The target is threonylcarbamoyl-AMP synthase.

Target sequence: MTPPAVSSGDDLAQAVDALRRGGVVAYPTEAVFGLGCDPHDHAAFARLFALKQRPPTQGVLLIGAEFAHVAPYIDLAATPASALERARASWPGPHTWIFPRAVDVPEWIAGGHAGIALRVTAHPPAAALCRAFGGALVSTSANRHGEPPARRSEDVQHAFPTGIDAILNGETGGLERPTPIRDAITGESVRS

Starting binder sequence: MRARFRYRWTRRNIERHFRAFVERHGLGPDPRELFRRFMREILGRPFADEDRELMEDLLEAVRR

A model of the two together, with the target as the first chain:
Amino acid sequence: MTPPAVSSGDDLAQAVDALRRGGVVAYPTEAVFGLGCDPHDHAAFARLFALKQRPPTQGVLLIGAEFAHVAPYIDLAATPASALERARASWPGPHTWIFPRAVDVPEWIAGGHAGIALRVTAHPPAAALCRAFGGALVSTSANRHGEPPARRSEDVQHAFPTGIDAILNGETGGLERPTPIRDAITGESVRS
Amino acid sequence: MRARFRYRWTRRNIERHFRAFVERHGLGPDPRELFRRFMREILGRPFADEDRELMEDLLEAVRR
């Protein structure tokens, strides 16, 4: 079997080590390269958004490889069964859903919002990173505010000559536009 | 038991999620089977012998 489009085992191990030490990593997602960090490391989170030159006022996406990675962040008591079923039926896949957030979500992740944006990705290098890390990661496009997102690892290096602790090499999933975002309860599109 | 779960699952948030799961489905005639179902559907792993103490604690907690 041909290996997946992820980088060598050394690159994955280095990215995971960086995440566990509070670093910022770049990795390919369905459409573009993302920047990520441990969502529970406030200093790493602050560094990530300083690199982007953008305040995290619009809330944050958390990406995982399986439902159990993202489930801790959901207020299940506030989430209708049909909304949960609909979101889970789309996953793993290129679908982001906004759920009522669990009470113990870190304040910097919540960004003053009542909801939390979650995706369980099917994209092999991103999923491999989440599995190796053992949980959900912050995910945001790899670009400074107002600039086009990186689609290749060399684009990441050009946009961020310093400040990225590891780059997981690989290819994006080929989507031309960012993944859609919908509210899990209402089904309303927030971004198509 | 702590080493068996994904990071950011704490005893507190497991209990909160199990309470929500019980509210959604009801304990029914077999509460131990409901807990095993919770393990599979929410925690993403099968029940094992090491989980018996957690199960007993959580079933007792939801009866309060």
């Amino acid at each position: 079997m041909t290996p997946p489009a992820v980088s060598s085992g050394d690159d994955l191990a280095q990215a995971v080590d960086a995440l566990r030490r509070g670093g910022v990593v770049a990795y390919p997602t369905e459409a573009v390269f993302g920047l990520g960090c441990d969502p529970h490391d406030h200093a790493a989170f602050a560094r990530l958004f300083a690199l982007k030159q953008r305040p995290p006022t619009q809330g944050v996406l958390l990406i995982g490889a399986e439902f159990a990675h993202v489930a801790p962040y959901i207020d299940l008591a506030a989430t209708p069964a049909s909304a949960l079923e609909r979101a889970r039926a789309s996953w793993p896949g290129p679908h982001t859903w906004i759920f009522p957030r669990a009470v113990d979500v870190p304040e910097w992740i919540a960004g003053g919002h009542a909801g939390i944006a979650l995706r369980v990705t099917a994209h092999p290098p991103a999923a491999a990173l989440c599995r190796a890390f053992g949980g959900a990661l912050v995910s945001t496009s790899a670009n400074r505010h107002g600039e086009p997102p990186a689609r290749r690892s060399e684009d990441v290096q050009h946009a961020f000559p310093t400040g990225i602790d590891a780059i997981l090499n690989g290819e994006t999933g080929g989507l031309e536009r960012p993944t859609p975002i919908r509210d899990a309860i209402t089904g309303e599109s927030v971004r198509s | 038991m702590r080493a068996r779960f994904r990071y950011r699952w704490t005893r507190r948030n497991i209990e909160r999620h199990f309470r929500a799961f019980v509210e959604r489905h009801g304990l029914g005639p077999d509460p131990r089977e409901l807990f095993r179902r919770f393990m599979r559907e929410i925690l993403g792993r099968p029940f094992a012998d090491e989980d018996r103490e957690l199960m007993e604690d959580l079933l007792e907690a939801v009866r309060r």

All structures here are computed, and every binding outcome is a prediction drawn from them rather than a measurement.

Does the His17Phe variant retain, exceed or fall short of the starting design's binding? It is predicted to fall far short. His17, in the binder's first helix, hydrogen-bonds to the backbone of target Ala71 and Ile74 and rests against Pro72 and Leu76. With phenylalanine, no reliable bound arrangement emerges. Its ring cannot make those bonds, which may leave the target's backbone groups covered but unpartnered.

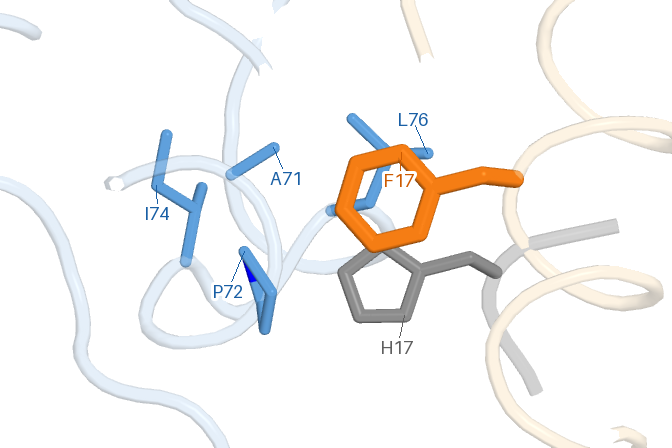
His17Phe beside target Ala71, Pro72, Ile74 and Leu76, with the old side chain gray, the new one orange and target residues blue. Dashes in these pictures mark polar contacts in a single prediction; the text counts only contacts that most of the models share.

Is the Ile42Trp variant a stronger or weaker binder than the starting design? Weaker, by prediction. Ile42, in the binder's second helix, only grazes target Phe67, Ala68, Ala71, Leu76 and Arg88. The tryptophan variant cannot be placed with confidence, so the apparent spare room may not accommodate so large a ring.

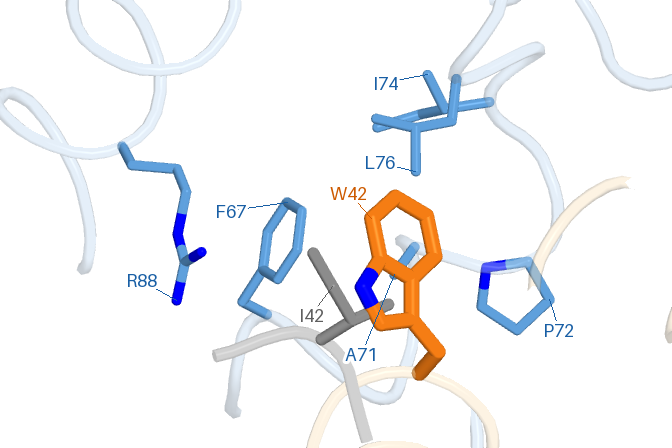
Ile42Trp with target Phe67, Ala71, Pro72, Ile74, Leu76 and Arg88.

Would Arg6His hurt the binder's grip on the target? No, it is predicted to improve it. Neither side chain at this loop position keeps a lasting contact with the target, so the contacts do not explain the gain. The His6 variant becomes the best design so far.

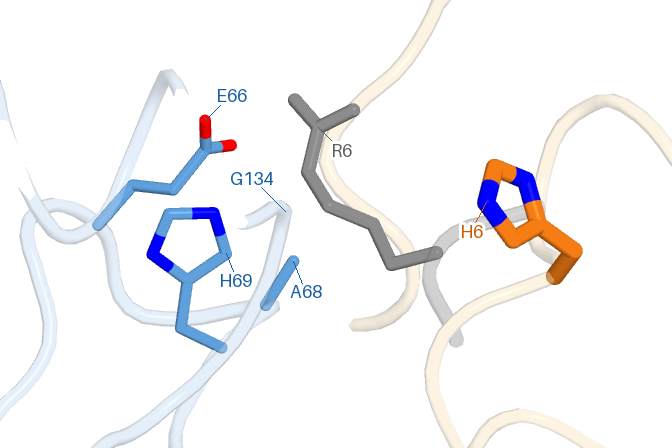
Arg6His near target Glu66, Ala68, His69 and Gly134.

How does His17Asn compare with the best design so far? Its predicted binding falls short. Asparagine is polar, but it only brushes target Ala71 and Leu76, without histidine's backbone hydrogen bonds, and binder Tyr7 loses its packing against target Phe133. In this setting, the shorter side chain seems unable to reach histidine's partners.

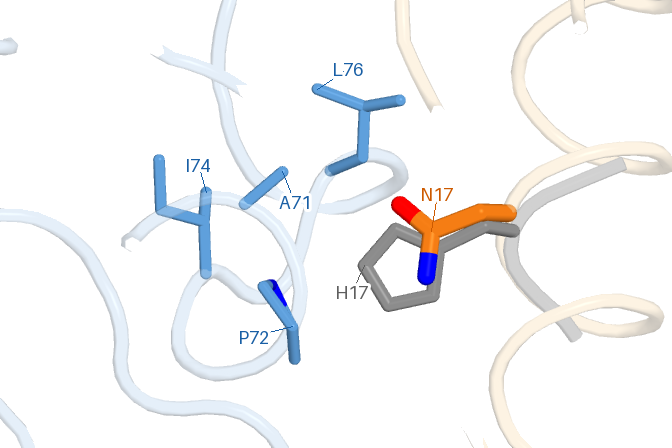
His17Asn with target Ala71, Pro72, Ile74 and Leu76.

Is Arg24Phe stronger or weaker than the best design so far? Much weaker, as modeled. Arg24, in the binder's first helix, hydrogen-bonds to the backbone of target Leu76 and Thr79 while lying against Leu76 and Ala81. Phenylalanine keeps that packing and adds target Leu84, but forfeits the bonds. The binder shifts, its Tyr7 leaving target Phe133 and its Trp9 leaving Ala68 and Ala71. Arginine's polar tip probably helps hold the helix in position.

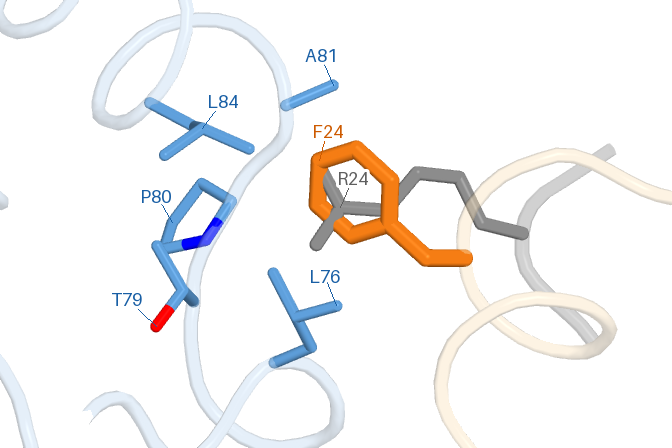
Arg24Phe with target Leu76, Thr79, Pro80, Ala81 and Leu84.

Would Asn13Thr loosen the binder's hold? Yes, the prediction is a large loss. In the best design so far, this first-helix asparagine only lightly touches target Pro72 and Asp104, yet threonine leaves the docking uncertain. Such faint contacts explain little, though threonine's branching close to the backbone may suit the helix poorly.

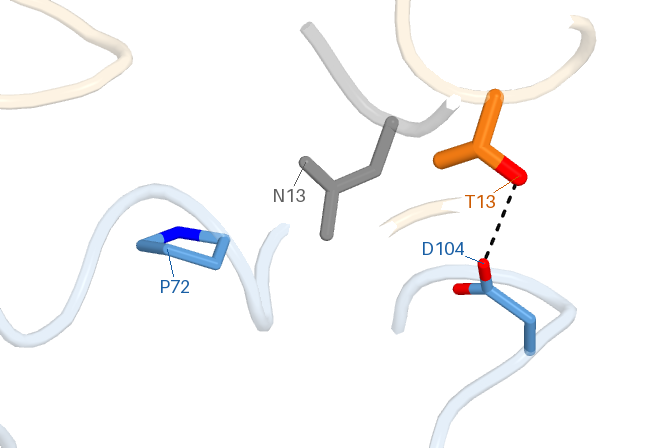
Asn13Thr with target Pro72 and Asp104.

Does Ala20Leu match, surpass or trail the best design so far? It trails far behind in predicted binding. Ala20, in the binder's first helix, nestles against target Leu76 and Ala77, whereas the leucine variant finds no dependable placement. The surfaces probably meet too closely here for a bulky side chain, even a hydrophobic one.

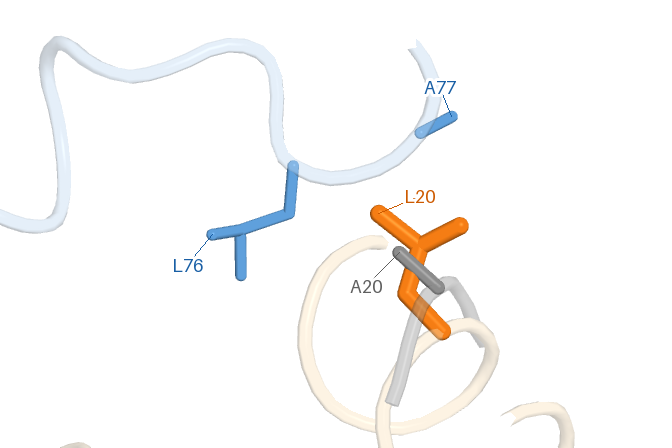
Ala20Leu with target Leu76 and Ala77.

Is Arg24Tyr/Glu41Lys/Ile42Thr a stronger or weaker binder than the best design so far? It is computed to be far weaker, with no trustworthy model of the complex. The substitutions remove binder Arg24, which bonds to the target's backbone, put a positive charge on binder residue 41, whose backbone hydrogen-bonds to target Arg88, and make the lightly engaged residue 42 polar. Any could contribute, and their effects cannot be separated.

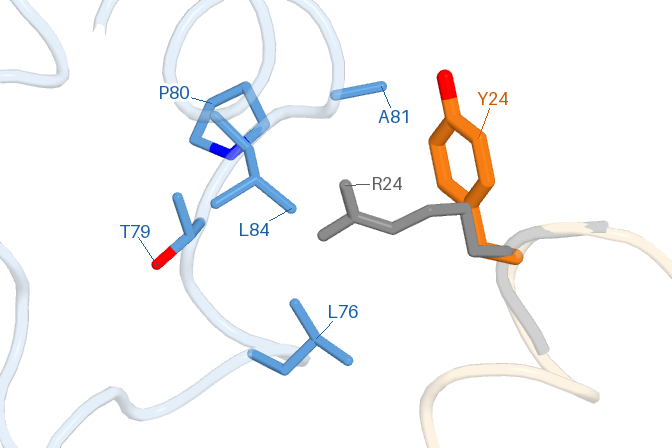
Arg24Tyr with target Leu76, Thr79, Pro80, Ala81 and Leu84, the variant overlaid on the earlier design's pose.

Would Arg24Leu on its own hurt the grip? Yes, modeled binding drops sharply, and the binder's position becomes unclear. Like phenylalanine, leucine offers no side-chain hydrogen bonds to the backbone of target Leu76 and Thr79. Together, the results suggest that this site needs a long hydrogen-bond donor as well as packing.

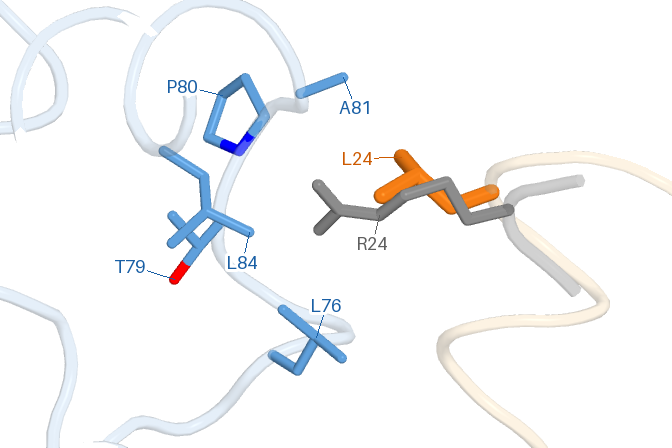
Arg24Leu with target Leu76, Thr79, Pro80, Ala81 and Leu84.

Does His6Ala/Arg8Gly/His17Asn retain, exceed or fall short of the best design so far? It exceeds it in predicted binding, and all three substitutions are carried forward. In the binder's loop, Ala6 now packs against target His69, while Gly8 trades arginine's packing on His40 for glancing contact with His40, Pro72 and Tyr73. Asn17 rests on target Leu76 without histidine's backbone bonds.

Elsewhere, binder Tyr7 gains contact with target His40, and binder Thr10 hydrogen-bonds to Asp104. Binder Trp9 loses its bond to target Ala68, and binder Arg16 its salt bridge to Asp104. No single substitution can take the credit. Since His17Asn alone was unfavorable, its effect either depends on the loop or is outweighed by the changes there.

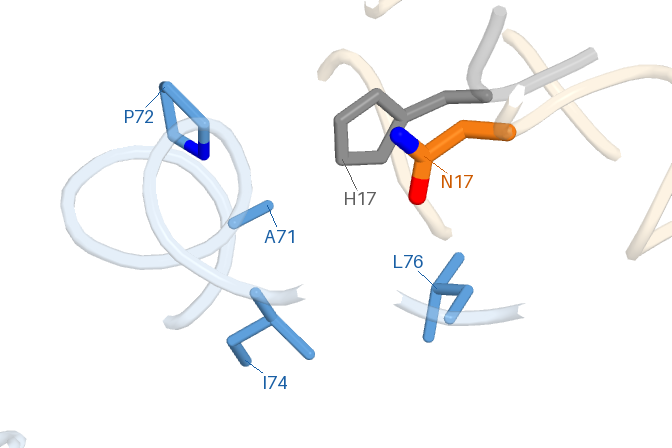
His17Asn, from the combined variant, with target Ala71, Pro72, Ile74 and Leu76.

Is Gly8Val stronger or weaker than the best design so far? Far weaker, the prediction says. Valine packs against target His40 and Pro72, which glycine only skims, but its neighbors pay: binder Ala6 leaves target His69, and binder Tyr7 loses both Phe133 and its backbone hydrogen bond to Gly134. Glycine's small size or flexibility probably lets this version of the loop settle onto the target.

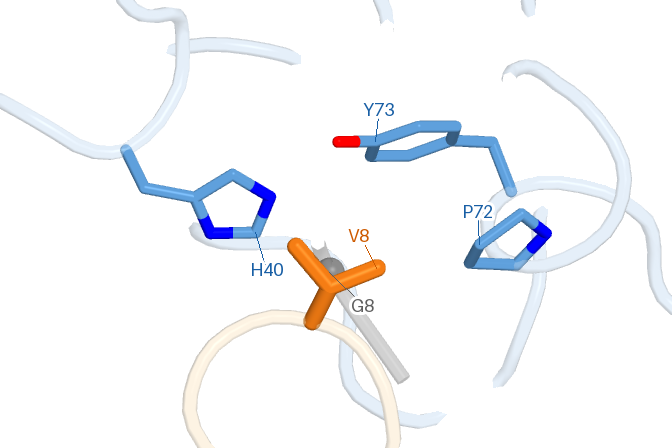
Gly8Val with target His40, Pro72 and Tyr73.

Would Ile42Arg weaken the binder's hold? Yes, by a wide predicted margin. Binder Ile42 now packs against target Leu76. Arginine does too, but brings a positive charge close to target Arg88. Binder Ala20 also loses Leu76, and binder Arg24 loses its bond to the backbone of target Thr79. Repulsion is a plausible cause, and bulk may matter too, as with tryptophan.

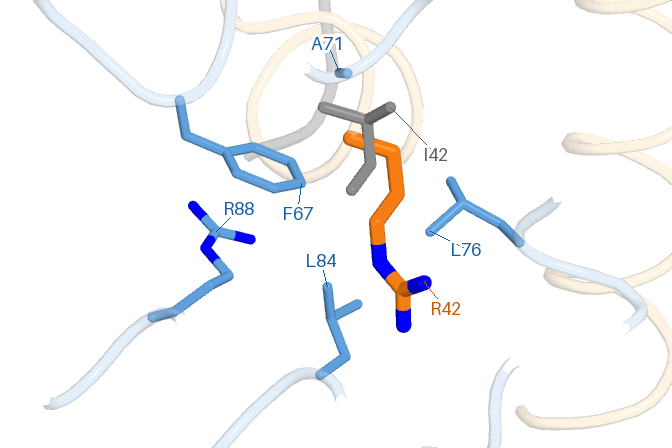
Ile42Arg with target Phe67, Ala71, Leu76, Leu84 and Arg88.

Does Tyr7Arg match, surpass or trail the best design so far? It far surpasses it in modeled binding and becomes the best design so far. In the binder's loop, Tyr7 hydrogen-bonds to target Asp38, packs against Asp38, His40 and Phe133, and bonds backbone to backbone with Gly134. Arginine keeps the packing and backbone bond while forming a salt bridge with Asp38. Adding charge attraction without sacrificing fit likely explains the gain.

Binder Trp9 also regains its bond to target Ala68, and binder Asn13 and Arg16 replace Thr10 and Arg12 as partners of target Asp104.

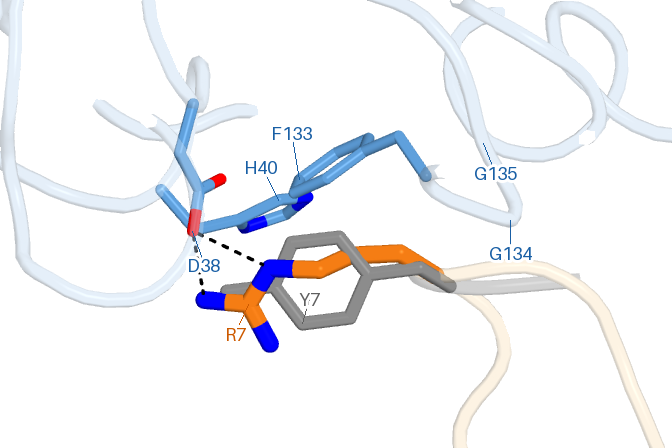
Tyr7Arg with target Asp38, His40, Phe133, Gly134 and Gly135.

Is Ala20Gly a stronger or weaker binder than the best design so far? Much weaker, by prediction. Without alanine's methyl group, packing against target Leu76 disappears and Ala77 is scarcely reached. Binder Thr10 picks up target Asp104 and binder Arg12 meets Val103, but the bonds from binder Trp9, Asn13 and Arg16 are lost. Glycine probably leaves a gap and loosens the helix, so alanine appears to be the size that fits.

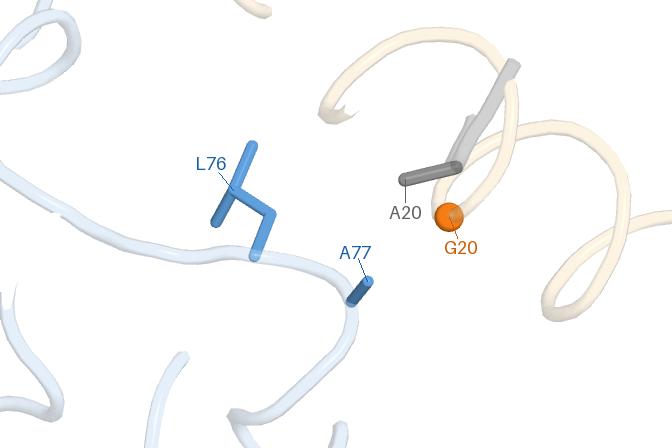
Ala20Gly with target Leu76 and Ala77.

Would Ala6Gly hurt the grip? No, binding is expected to hold about steady. Glycine gives up alanine's packing on target His69 and just grazes Gly134. Binder Arg7 loses its packing on target Asp38, and binder Asn13 its bond to Asp104, apparently at little cost. With no clear gain, Ala6 stays.

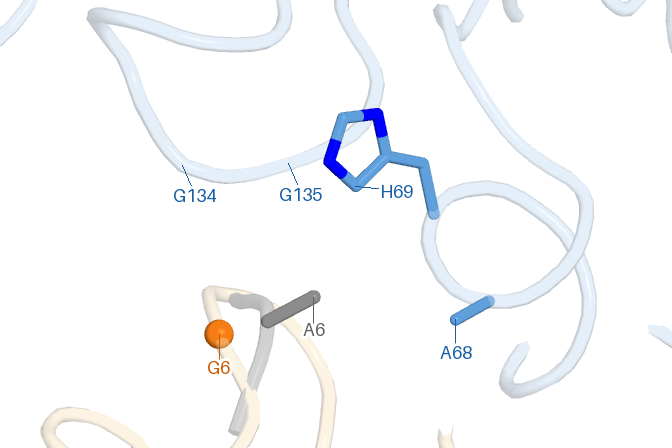
Ala6Gly with target Ala68, His69, Gly134 and Gly135.

The best design overall carries Arg6Ala/Tyr7Arg/Arg8Gly/His17Asn relative to the start. It is predicted to bind far better, and its interface is modeled with confidence.

Final binder sequence: MRARFARGWTRRNIERNFRAFVERHGLGPDPRELFRRFMREILGRPFADEDRELMEDLLEAVRR

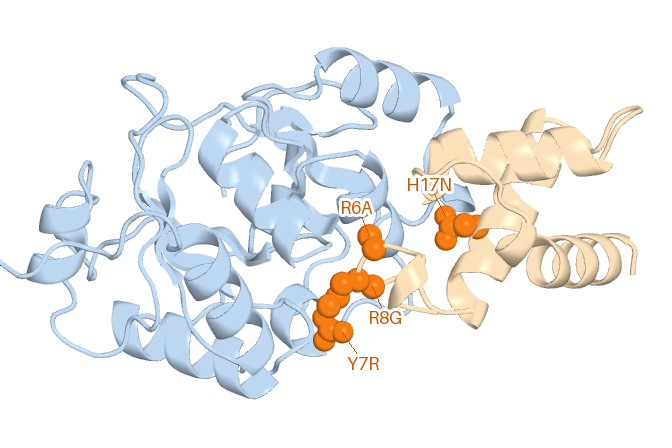
The whole final complex, with the target pale blue, the binder pale orange and side chains that differ from the start as orange spheres.

The predictions favor arginine at binder position 7, pairing with target Asp38 and lying against His40 and Phe133, with glycine beside it at 8. Position 6 accepts alanine or glycine. Along the first helix, they favor asparagine at 13 by target Asp104, alanine at 20 against Leu76 and Ala77, and arginine at 24 to reach the backbone of Leu76 and Thr79. Position 17 prefers histidine to the alternatives tried singly, though asparagine is tolerated with the altered loop. Binder Trp9 against target Ala68, Ala71 and Pro72, Arg16 paired with Asp104, and the Glu41 backbone bonded to Arg88 also carry the modeled interface, although none was varied alone.

The predictions argue against valine at 8, threonine at 13, growing or shrinking the alanine at 20, and bulk or positive charge in place of isoleucine at 42, near target Arg88. They also disfavor purely hydrophobic replacements at 17 and 24, where the target offers backbone groups for hydrogen bonding.